# Antibody Fv changes against a TfoX/Sxy family protein

The target is a TfoX/Sxy family protein from a Candidatus Methanofastidiosa archaeon.

Target sequence: MSWNKSPPELIELFADLNEPFECERKKMFGYPVCYVNGNMFTGLYEDKIIIRLSNEEKEEALSKKELFGPFESMGKTMKQYVTIIDPLTKERSFIASWLNKSFEYTKSLPPKEKKKG

Starting Fv, numbered sequentially along each chain: VH: DVQLQESGPSLVKPSQTLSLTCSVTGDSITSGYWSWIRKFPGNRLEYMGYVGSRGREYYNPSLKSRISITRDTSKNQYYLDLNSVTTEDTATYYCANNGLKYWGQGTLVTVSA VL: DIVLTQSPATLSVTPGNSVSLSCRASQSVDQLLHWYQQKSHESPRLLIKAFGRRVSGIPSRFSGSGSGTDFTLSINSVETEDFGMYFCQQDAVRPYTFGGGTKLEIK

Folding the sequences together gives this model.
């Protein structure tokens, strides 16, 4: 399977902003992804950042259509996730704040056996 | 272990260019960004700038066009050039990695006639 | 530029007592504020990352709190190795800036 590569500057930003979180850093289909307790909380997909959110937080995020969109991959909507649109145009604190929400939510989920990256 | 070490002259004359090298071991400078920070007498710290992957750069506006941060990935080194120095550039210069977790030991550079 | 104002400039404390060091930002940095310790003739040591996250290996007597403009580094039961300079730093908005520091010294 061949997918569009993330911009190098997005890969750098993603790694930088995830530095505060104690998580496992892996690759999925060539994209960097981060796990906590065996559950993925964030990753890159093409030119977007994906984040796992509670239903309440997901509804809040998706109400802001200029900032967030659904995560769709291979013709399917991944219900647990949203995308941060155009992340290189956003302030660092905006992205970091939502990564923190995602991390805390995902950390609260039942632990899961680690997946190979 | 990531280790960073600064090297270069300890004395530079006014109007000259201050040139420093940071040698990195235990990680590759081809990813992430790599910073220079200085500490003035009196304990004031200033973030000077960085060089990132693919050579992208950011400089503190206070240094304007006087500063250049470059890299040589084949040597796993990155560099600070500060032009037209004055005595007010006397400071301890540090290199540091992304997130400023790993720092070099620092090198004191004195600018004096 | 975002100015980080640390107070007090000097804090004298007897080992075993607890202290709080203040860092106030001139505008919101959300939770993107970091704390460093620097002892004489040493490089800065990162203690607390953004979101109040203590770096692995840093003693649990260190904790960071705050959001927006007002931040606190707390040290419960100060030990003799804790004396030195403490700096806050923000990386929310370029240029990234440091506070002026607080010197923690023995009373």

All structures and binding effects here are computed estimates that only experiments could confirm.

## Heavy-chain Ser53 to Arg, light-chain Leu32 to Ala

Predicted binding is greatly reduced, and no reliable pose emerges. Ser53 in CDR-H2 hydrogen-bonds to target Glu12, while Leu32 in CDR-L1 rests against target Arg92, Ser93 and Ala96. Arginine may crowd the first site, or alanine may underfill the second. The starting Fv remains the working design, which each candidate is built on and compared with.

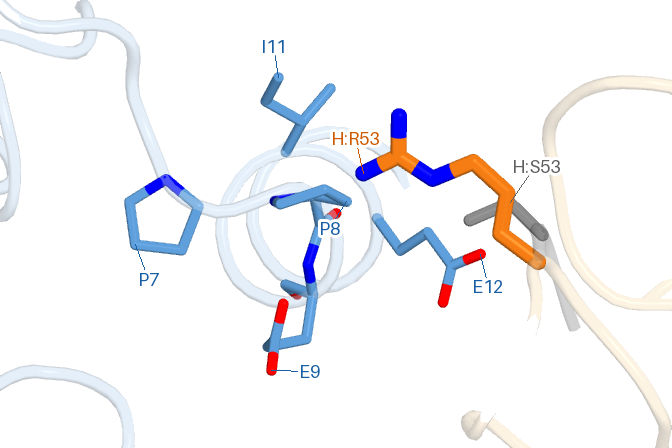
Heavy-chain Ser53 to Arg, overlaid on the earlier pose near target Glu12, with the old side chain gray, the new one orange and target residues blue. These views use one predicted model apiece and draw its polar contacts as dashes; the discussion ignores those that don't recur across predictions.

## Light-chain Arg53 to Lys and Ala92 to Tyr

This candidate's predicted binding is sharply reduced, with no dependable placement. Arg53 in CDR-L2 lies against target Pro20, Phe21 and Phe103, hydrogen-bonds to Asn100 and forms a salt bridge with Glu104. Lysine keeps the charge but lacks the flat, multi-donor guanidinium group. Tyrosine also adds bulk in CDR-L3, where alanine only grazes target Arg92.

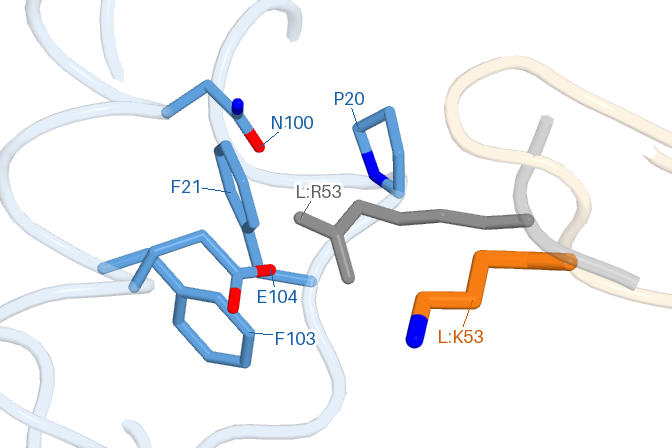
Light-chain Arg53 to Lys beside target Phe21, Asn100, Phe103 and Glu104.

## Light-chain Arg53 to Lys and Asp91 to Tyr

Predicted binding is again greatly reduced, and the pose is uncertain. Asp91 in CDR-L3 holds target Arg92 through a backbone hydrogen bond and a salt bridge, and tyrosine cannot supply the latter. Lys53 is a recurring suspect, though it is never tested alone.

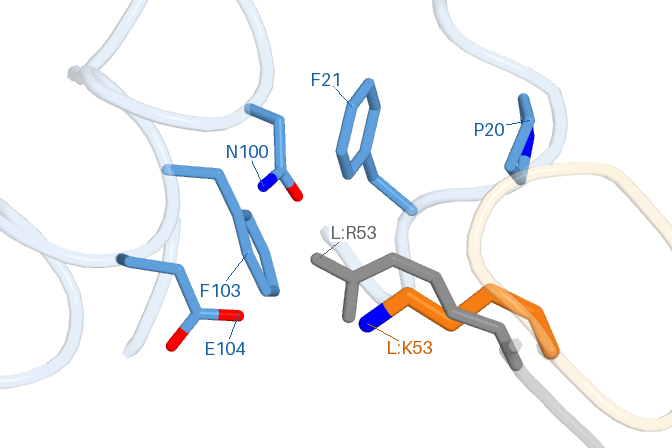
Light-chain Arg53 to Lys among target Pro20, Phe21, Asn100 and Glu104.

## Light-chain Asp30 to Arg, Arg53 to Leu and Ala92 to Pro

Together these leave predicted binding much reduced, without a credible pose. Asp30 in CDR-L1 hydrogen-bonds to target Ser93, and arginine reverses its charge. Leucine cannot reproduce the polar bonds of Arg53, and proline constrains the CDR-L3 backbone. Any of these could contribute.

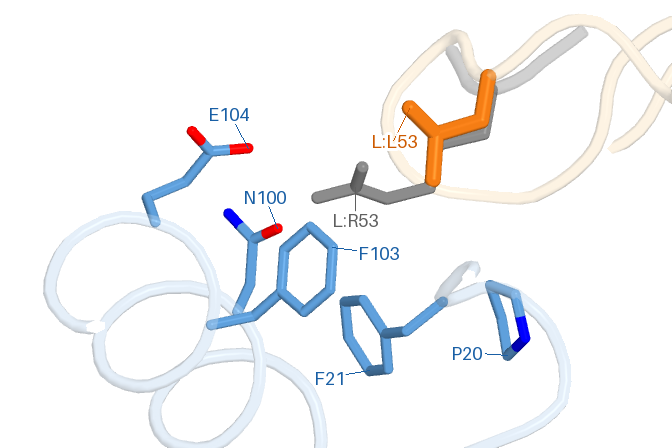
Light-chain Arg53 to Leu, overlaid on the earlier pose near target Phe21, Asn100 and Glu104.

## Heavy-chain Arg56 to Leu, light-chain Leu32 to Ile

Predicted binding is heavily reduced, and the model cannot settle on a pose. Arg56 in CDR-H2 lies against target Glu9, an acidic neighbor that may suit leucine poorly. Isoleucine branches closer to the backbone than leucine, which could spoil the fit against target Arg92, Ser93 and Ala96.

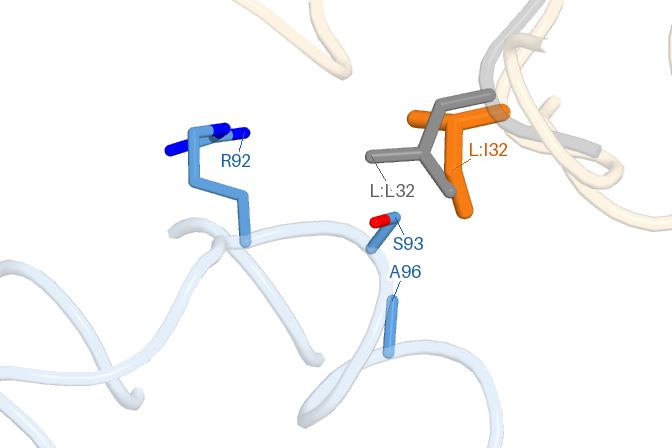
Light-chain Leu32 to Ile beside target Arg92, Ser93 and Ala96.

## Light-chain Val93 to Lys and Tyr96 to Phe

Predicted binding is improved, and both CDR-L3 changes enter the working design. Tyr96 only brushes target Arg92, whereas phenylalanine packs against it, perhaps sitting closer without the hydroxyl. Neither residue at light-chain 93 makes a lasting contact. The gain comes even though light-chain Lys49 loses its salt bridge to target Glu19 and light-chain Arg94 nears the like-charged target Arg92.

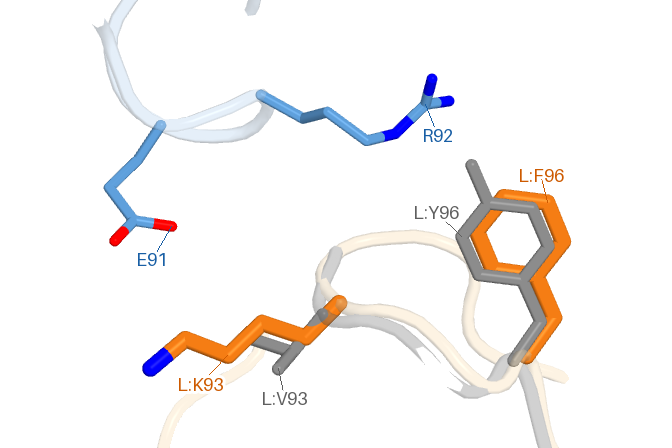
Light-chain Tyr96 to Phe and Val93 to Lys near target Glu91 and Arg92.

## Heavy-chain Tyr33 to Leu and Arg56 to Tyr

With this pair, predicted binding is improved, and both changes are kept. Tyr33 in CDR-H1 contacts target Asp16, and leucine reaches Glu12 as well. Tyr56 gives up the salt bridge that arginine makes to target Glu12 in the working design, but packs against both Glu9 and Glu12. Closer packing along this helix may outweigh that loss and the loss of heavy-chain Arg54's contact with target Pro8.

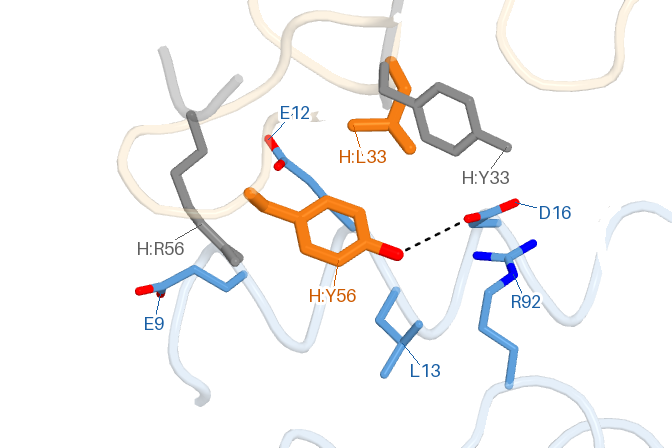
Heavy-chain Arg56 to Tyr and Tyr33 to Leu near target Glu9, Glu12 and Asp16, with the old binder overlaid on the new pose.

## Light-chain Leu32 to Ile, Arg53 to Met and Ala92 to Pro

Here predicted binding is greatly reduced, with no trustworthy pose. Methionine approaches arginine's length but cannot replace its bonds to target Asn100 and Glu104. Ile32 and Pro92, both near target Arg92 and Ser93, appear in earlier losing candidates too, so the cause stays ambiguous.

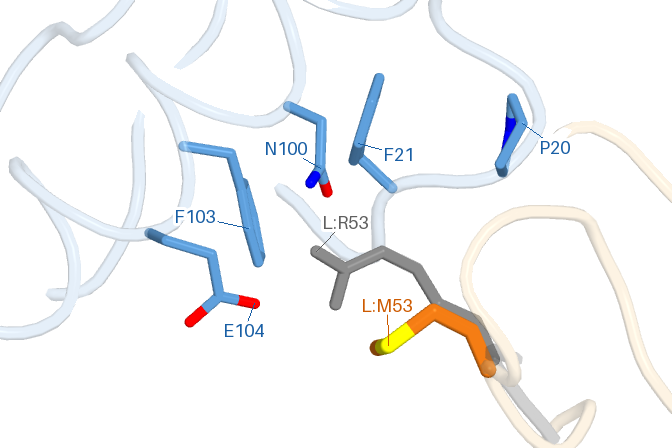
Light-chain Arg53 to Met, overlaid on the earlier pose near target Phe21, Asn100 and Glu104.

## Heavy-chain Leu33 to Arg and Asn98 to Arg, light-chain Asp30 to Gly

Predicted binding is improved, and all three join the working design. Where leucine only packs, Arg33 forms salt bridges with target Glu12, Asp16 and Glu19 and hydrogen-bonds to the Ala15 backbone. In CDR-H3, Arg98 turns a glancing contact with target Asp16 into a salt bridge, despite the nearby target Arg92. Heavy-chain Tyr50 also gains a hydrogen bond to target Glu12.

Gly30 gives up the hydrogen bond to target Ser93, and light-chain Asp91 loses its salt bridge. Matching the acidic helix with positive charge plausibly repays these costs, although no change is isolated.

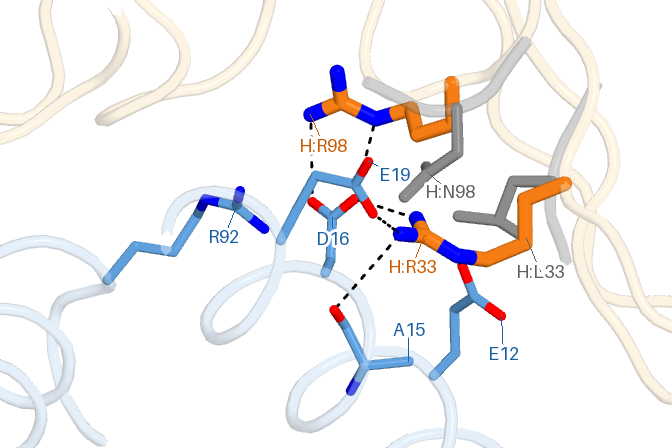
Heavy-chain Leu33 to Arg and Asn98 to Arg near target Glu12, Asp16 and Glu19, with the old binder overlaid on the new pose.

## Heavy-chain Arg33 to Phe, light-chain Phe96 to Tyr

Predicted binding is strongly reduced. The pose shifts, and Phe33 meets target Glu9 and Leu88 instead of bridging the acidic cluster. Heavy-chain Tyr50 and Tyr56 let go of target Glu12, while Tyr96 only skims target Arg92. Salt bridges regained by light-chain Lys49 and Asp91 apparently cannot compensate.

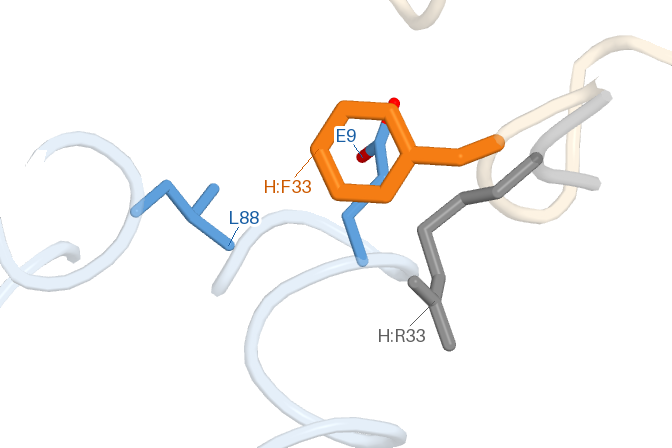
Heavy-chain Arg33 to Phe near target Glu9 and Leu88, with the old binder overlaid on the new pose.

## Heavy-chain Tyr56 to Phe and Arg98 to Glu

This combination leaves predicted binding greatly reduced. Phe56 still packs against target Glu12 and adds Glu9. Glu98 loses the salt bridge to target Asp16 and lies against Glu19, while heavy-chain Arg33 loses its hold on target Glu12 and Ala15. Placing an acid among acids is the likelier problem.

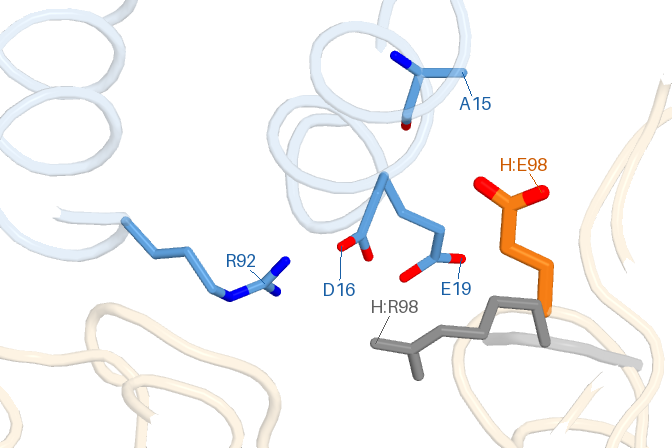
Heavy-chain Arg98 to Glu near target Asp16, Glu19 and Arg92.

## Heavy-chain Arg33 to Asn, light-chain Phe96 to Gly

Predicted binding is much reduced. Short, neutral asparagine hydrogen-bonds to target Glu12 but replaces none of arginine's salt bridges, and glycine has no ring to lay against target Arg92. Light-chain Arg94 picks up a salt bridge to target Asp16, seemingly too little to make up the difference.

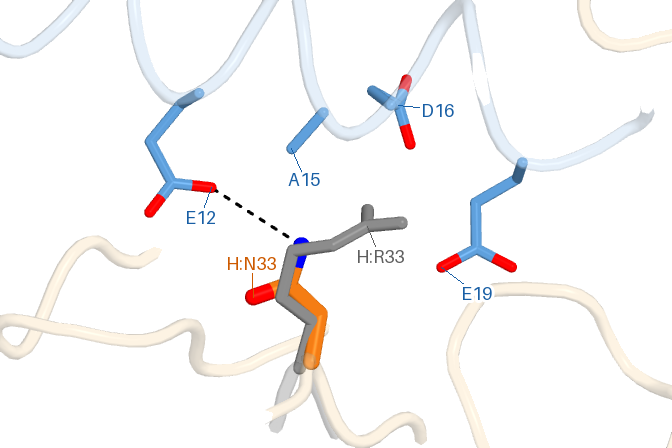
Heavy-chain Arg33 to Asn beside target Glu12, Ala15, Asp16 and Glu19.

## Heavy-chain Tyr50 to Lys, light-chain Arg53 to Ser

Predicted binding is reduced, though less severely than in the earlier losses. Lys50 in CDR-H2 trades tyrosine's hydrogen bond and packing at target Glu12 for salt bridges to Glu12 and Asp16. Ser53 loses arginine's contacts with target Phe21, Asn100, Phe103 and Glu104. That loss probably dominates, so Lys50 alone remains an open question.

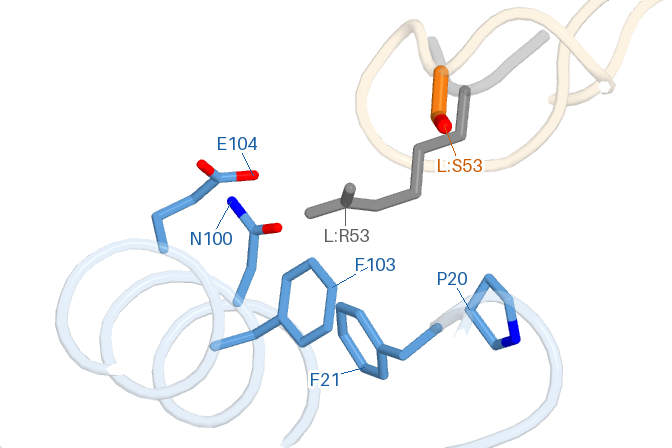
Light-chain Arg53 to Ser near target Phe21, Asn100, Phe103 and Glu104.

## Heavy-chain Arg33 to Tyr, light-chain Gly30 to Asp and Phe96 to Tyr

With these starting residues restored, predicted binding is sharply reduced. The pose moves, taking Tyr33 to target Glu9 and Leu88, away from arginine's salt-bridge partners. Asp30 does not recover its hydrogen bond to target Ser93, and Tyr96 has little contact with target Arg92. Residues that serve in the starting Fv seem to depend on their original neighbors.

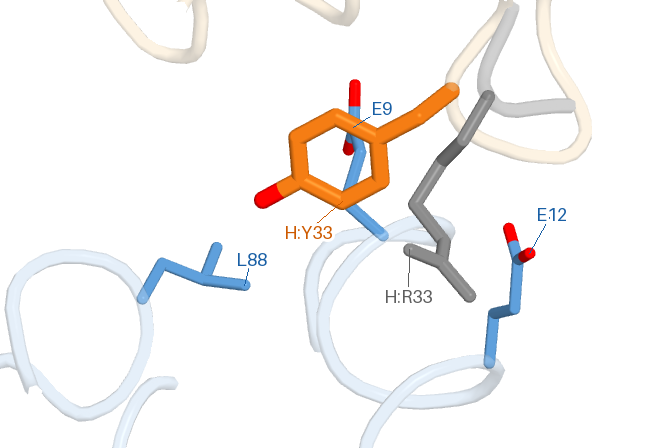
Heavy-chain Arg33 to Tyr near target Glu9, Glu12 and Leu88, with the old binder overlaid on the new pose.

## Heavy-chain Arg33 to Val, light-chain Phe51 to Met

Predicted binding is greatly reduced. The Fv shifts, and neither new residue keeps a steady contact. Valine lacks the reach and charge for the acidic helix. Phe51 in CDR-L2 covers target Phe21, Ala96, Ser97 and Asn100, a patch that flexible methionine may fill less well than a flat ring.

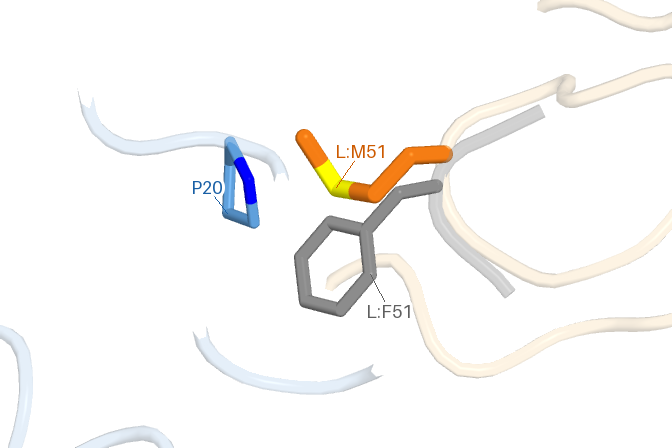
Light-chain Phe51 to Met near target Pro20, with the old binder overlaid on the new pose.

## Light-chain Lys49 to Trp and Phe51 to Leu

For this candidate, predicted binding is far reduced. In the working design, framework Lys49 hydrogen-bonds to the target Pro20 backbone and pairs with Glu22, whereas tryptophan merely packs against Glu19 and Pro20. Leu51 retains only target Asn100 from the ring's patch. Heavy-chain Arg33 also loses target Glu12 and Ala15, suggesting the disturbance spreads across the interface.

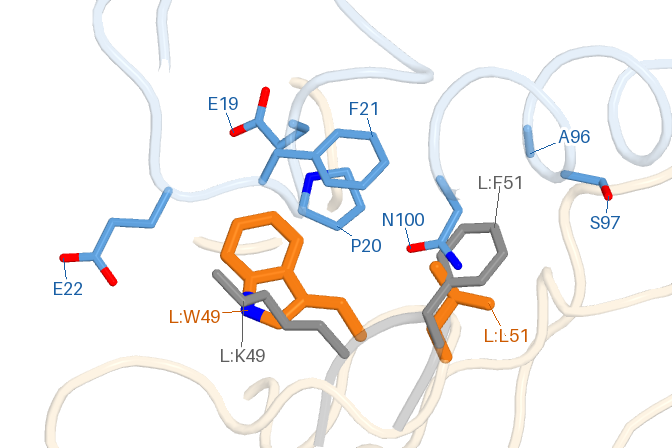
Light-chain Phe51 to Leu and Lys49 to Trp near target Pro20, Phe21, Glu22 and Asn100.

## Heavy-chain Tyr56 to Lys, light-chain Ala50 to Asp

Predicted binding is greatly reduced, and no convincing pose remains. Lysine removes the ring that rests on target Glu12, although its charge looks suitable. Ala50 in CDR-L2 touches target Pro20, where aspartate could be poorly solvated or repelled by the target's Glu19 and Glu22. Without a pose, these remain guesses.

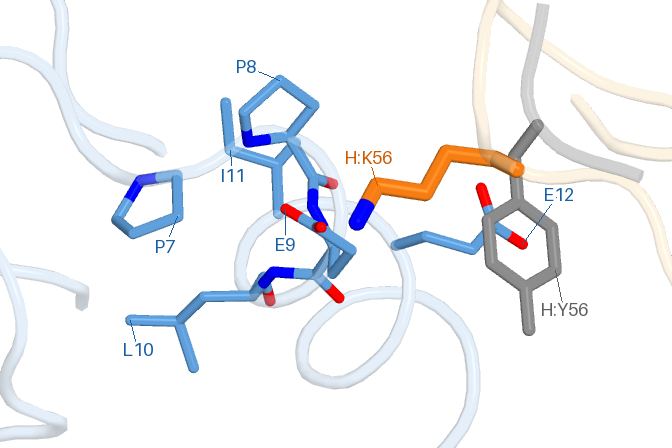
Heavy-chain Tyr56 to Lys, overlaid on the earlier pose near target Glu9 and Glu12.

## What the predictions favor for this target

The best design carries heavy-chain Arg33, Tyr56 and Arg98 with light-chain Gly30, Lys93 and Phe96. Its modelled interface is confident, and its predicted binding is greatly improved over the start.

Final Fv: VH: DVQLQESGPSLVKPSQTLSLTCSVTGDSITSGRWSWIRKFPGNRLEYMGYVGSRGYEYYNPSLKSRISITRDTSKNQYYLDLNSVTTEDTATYYCANRGLKYWGQGTLVTVSA VL: DIVLTQSPATLSVTPGNSVSLSCRASQSVGQLLHWYQQKSHESPRLLIKAFGRRVSGIPSRFSGSGSGTDFTLSINSVETEDFGMYFCQQDAKRPFTFGGGTKLEIK

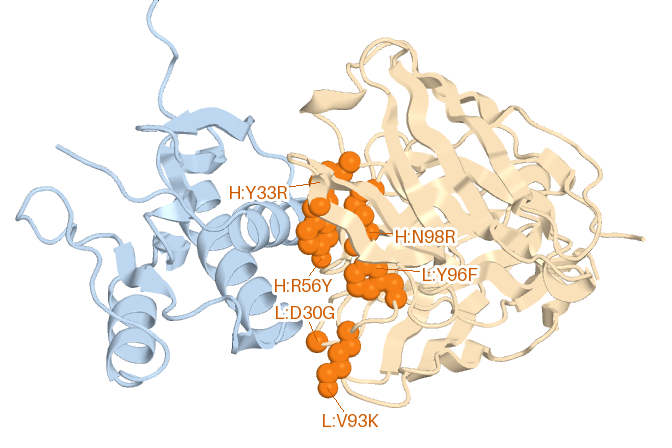
The whole final complex, with the target pale blue, the binder pale orange and side chains that differ from the start as orange spheres.

Because changes always come in groups, individual preferences are inferences. On the heavy chain, the predictions favor long, positive side chains facing target Glu12, Asp16 and Glu19, especially Arg33 supported by Arg98, with Tyr50 and Tyr56 packed against target Glu12.

On the light chain, they favor an aromatic Phe51 beside target Phe21, and Arg53 to combine packing with polar bonds to target Asn100 and Glu104. Positive Lys49 suits target Glu22, small Ala50 fits against target Pro20, and nonpolar Leu32 and Phe96 meet target Arg92.

The predictions argue against neutral replacements for heavy-chain Arg33, acids at heavy-chain 98 or light-chain 50, and replacing light-chain Leu32, Phe51 or Arg53, even conservatively. They also discourage judging a design by one salt bridge, since the one between light-chain Asp91 and target Arg92 returns in several candidates with much weaker predicted binding.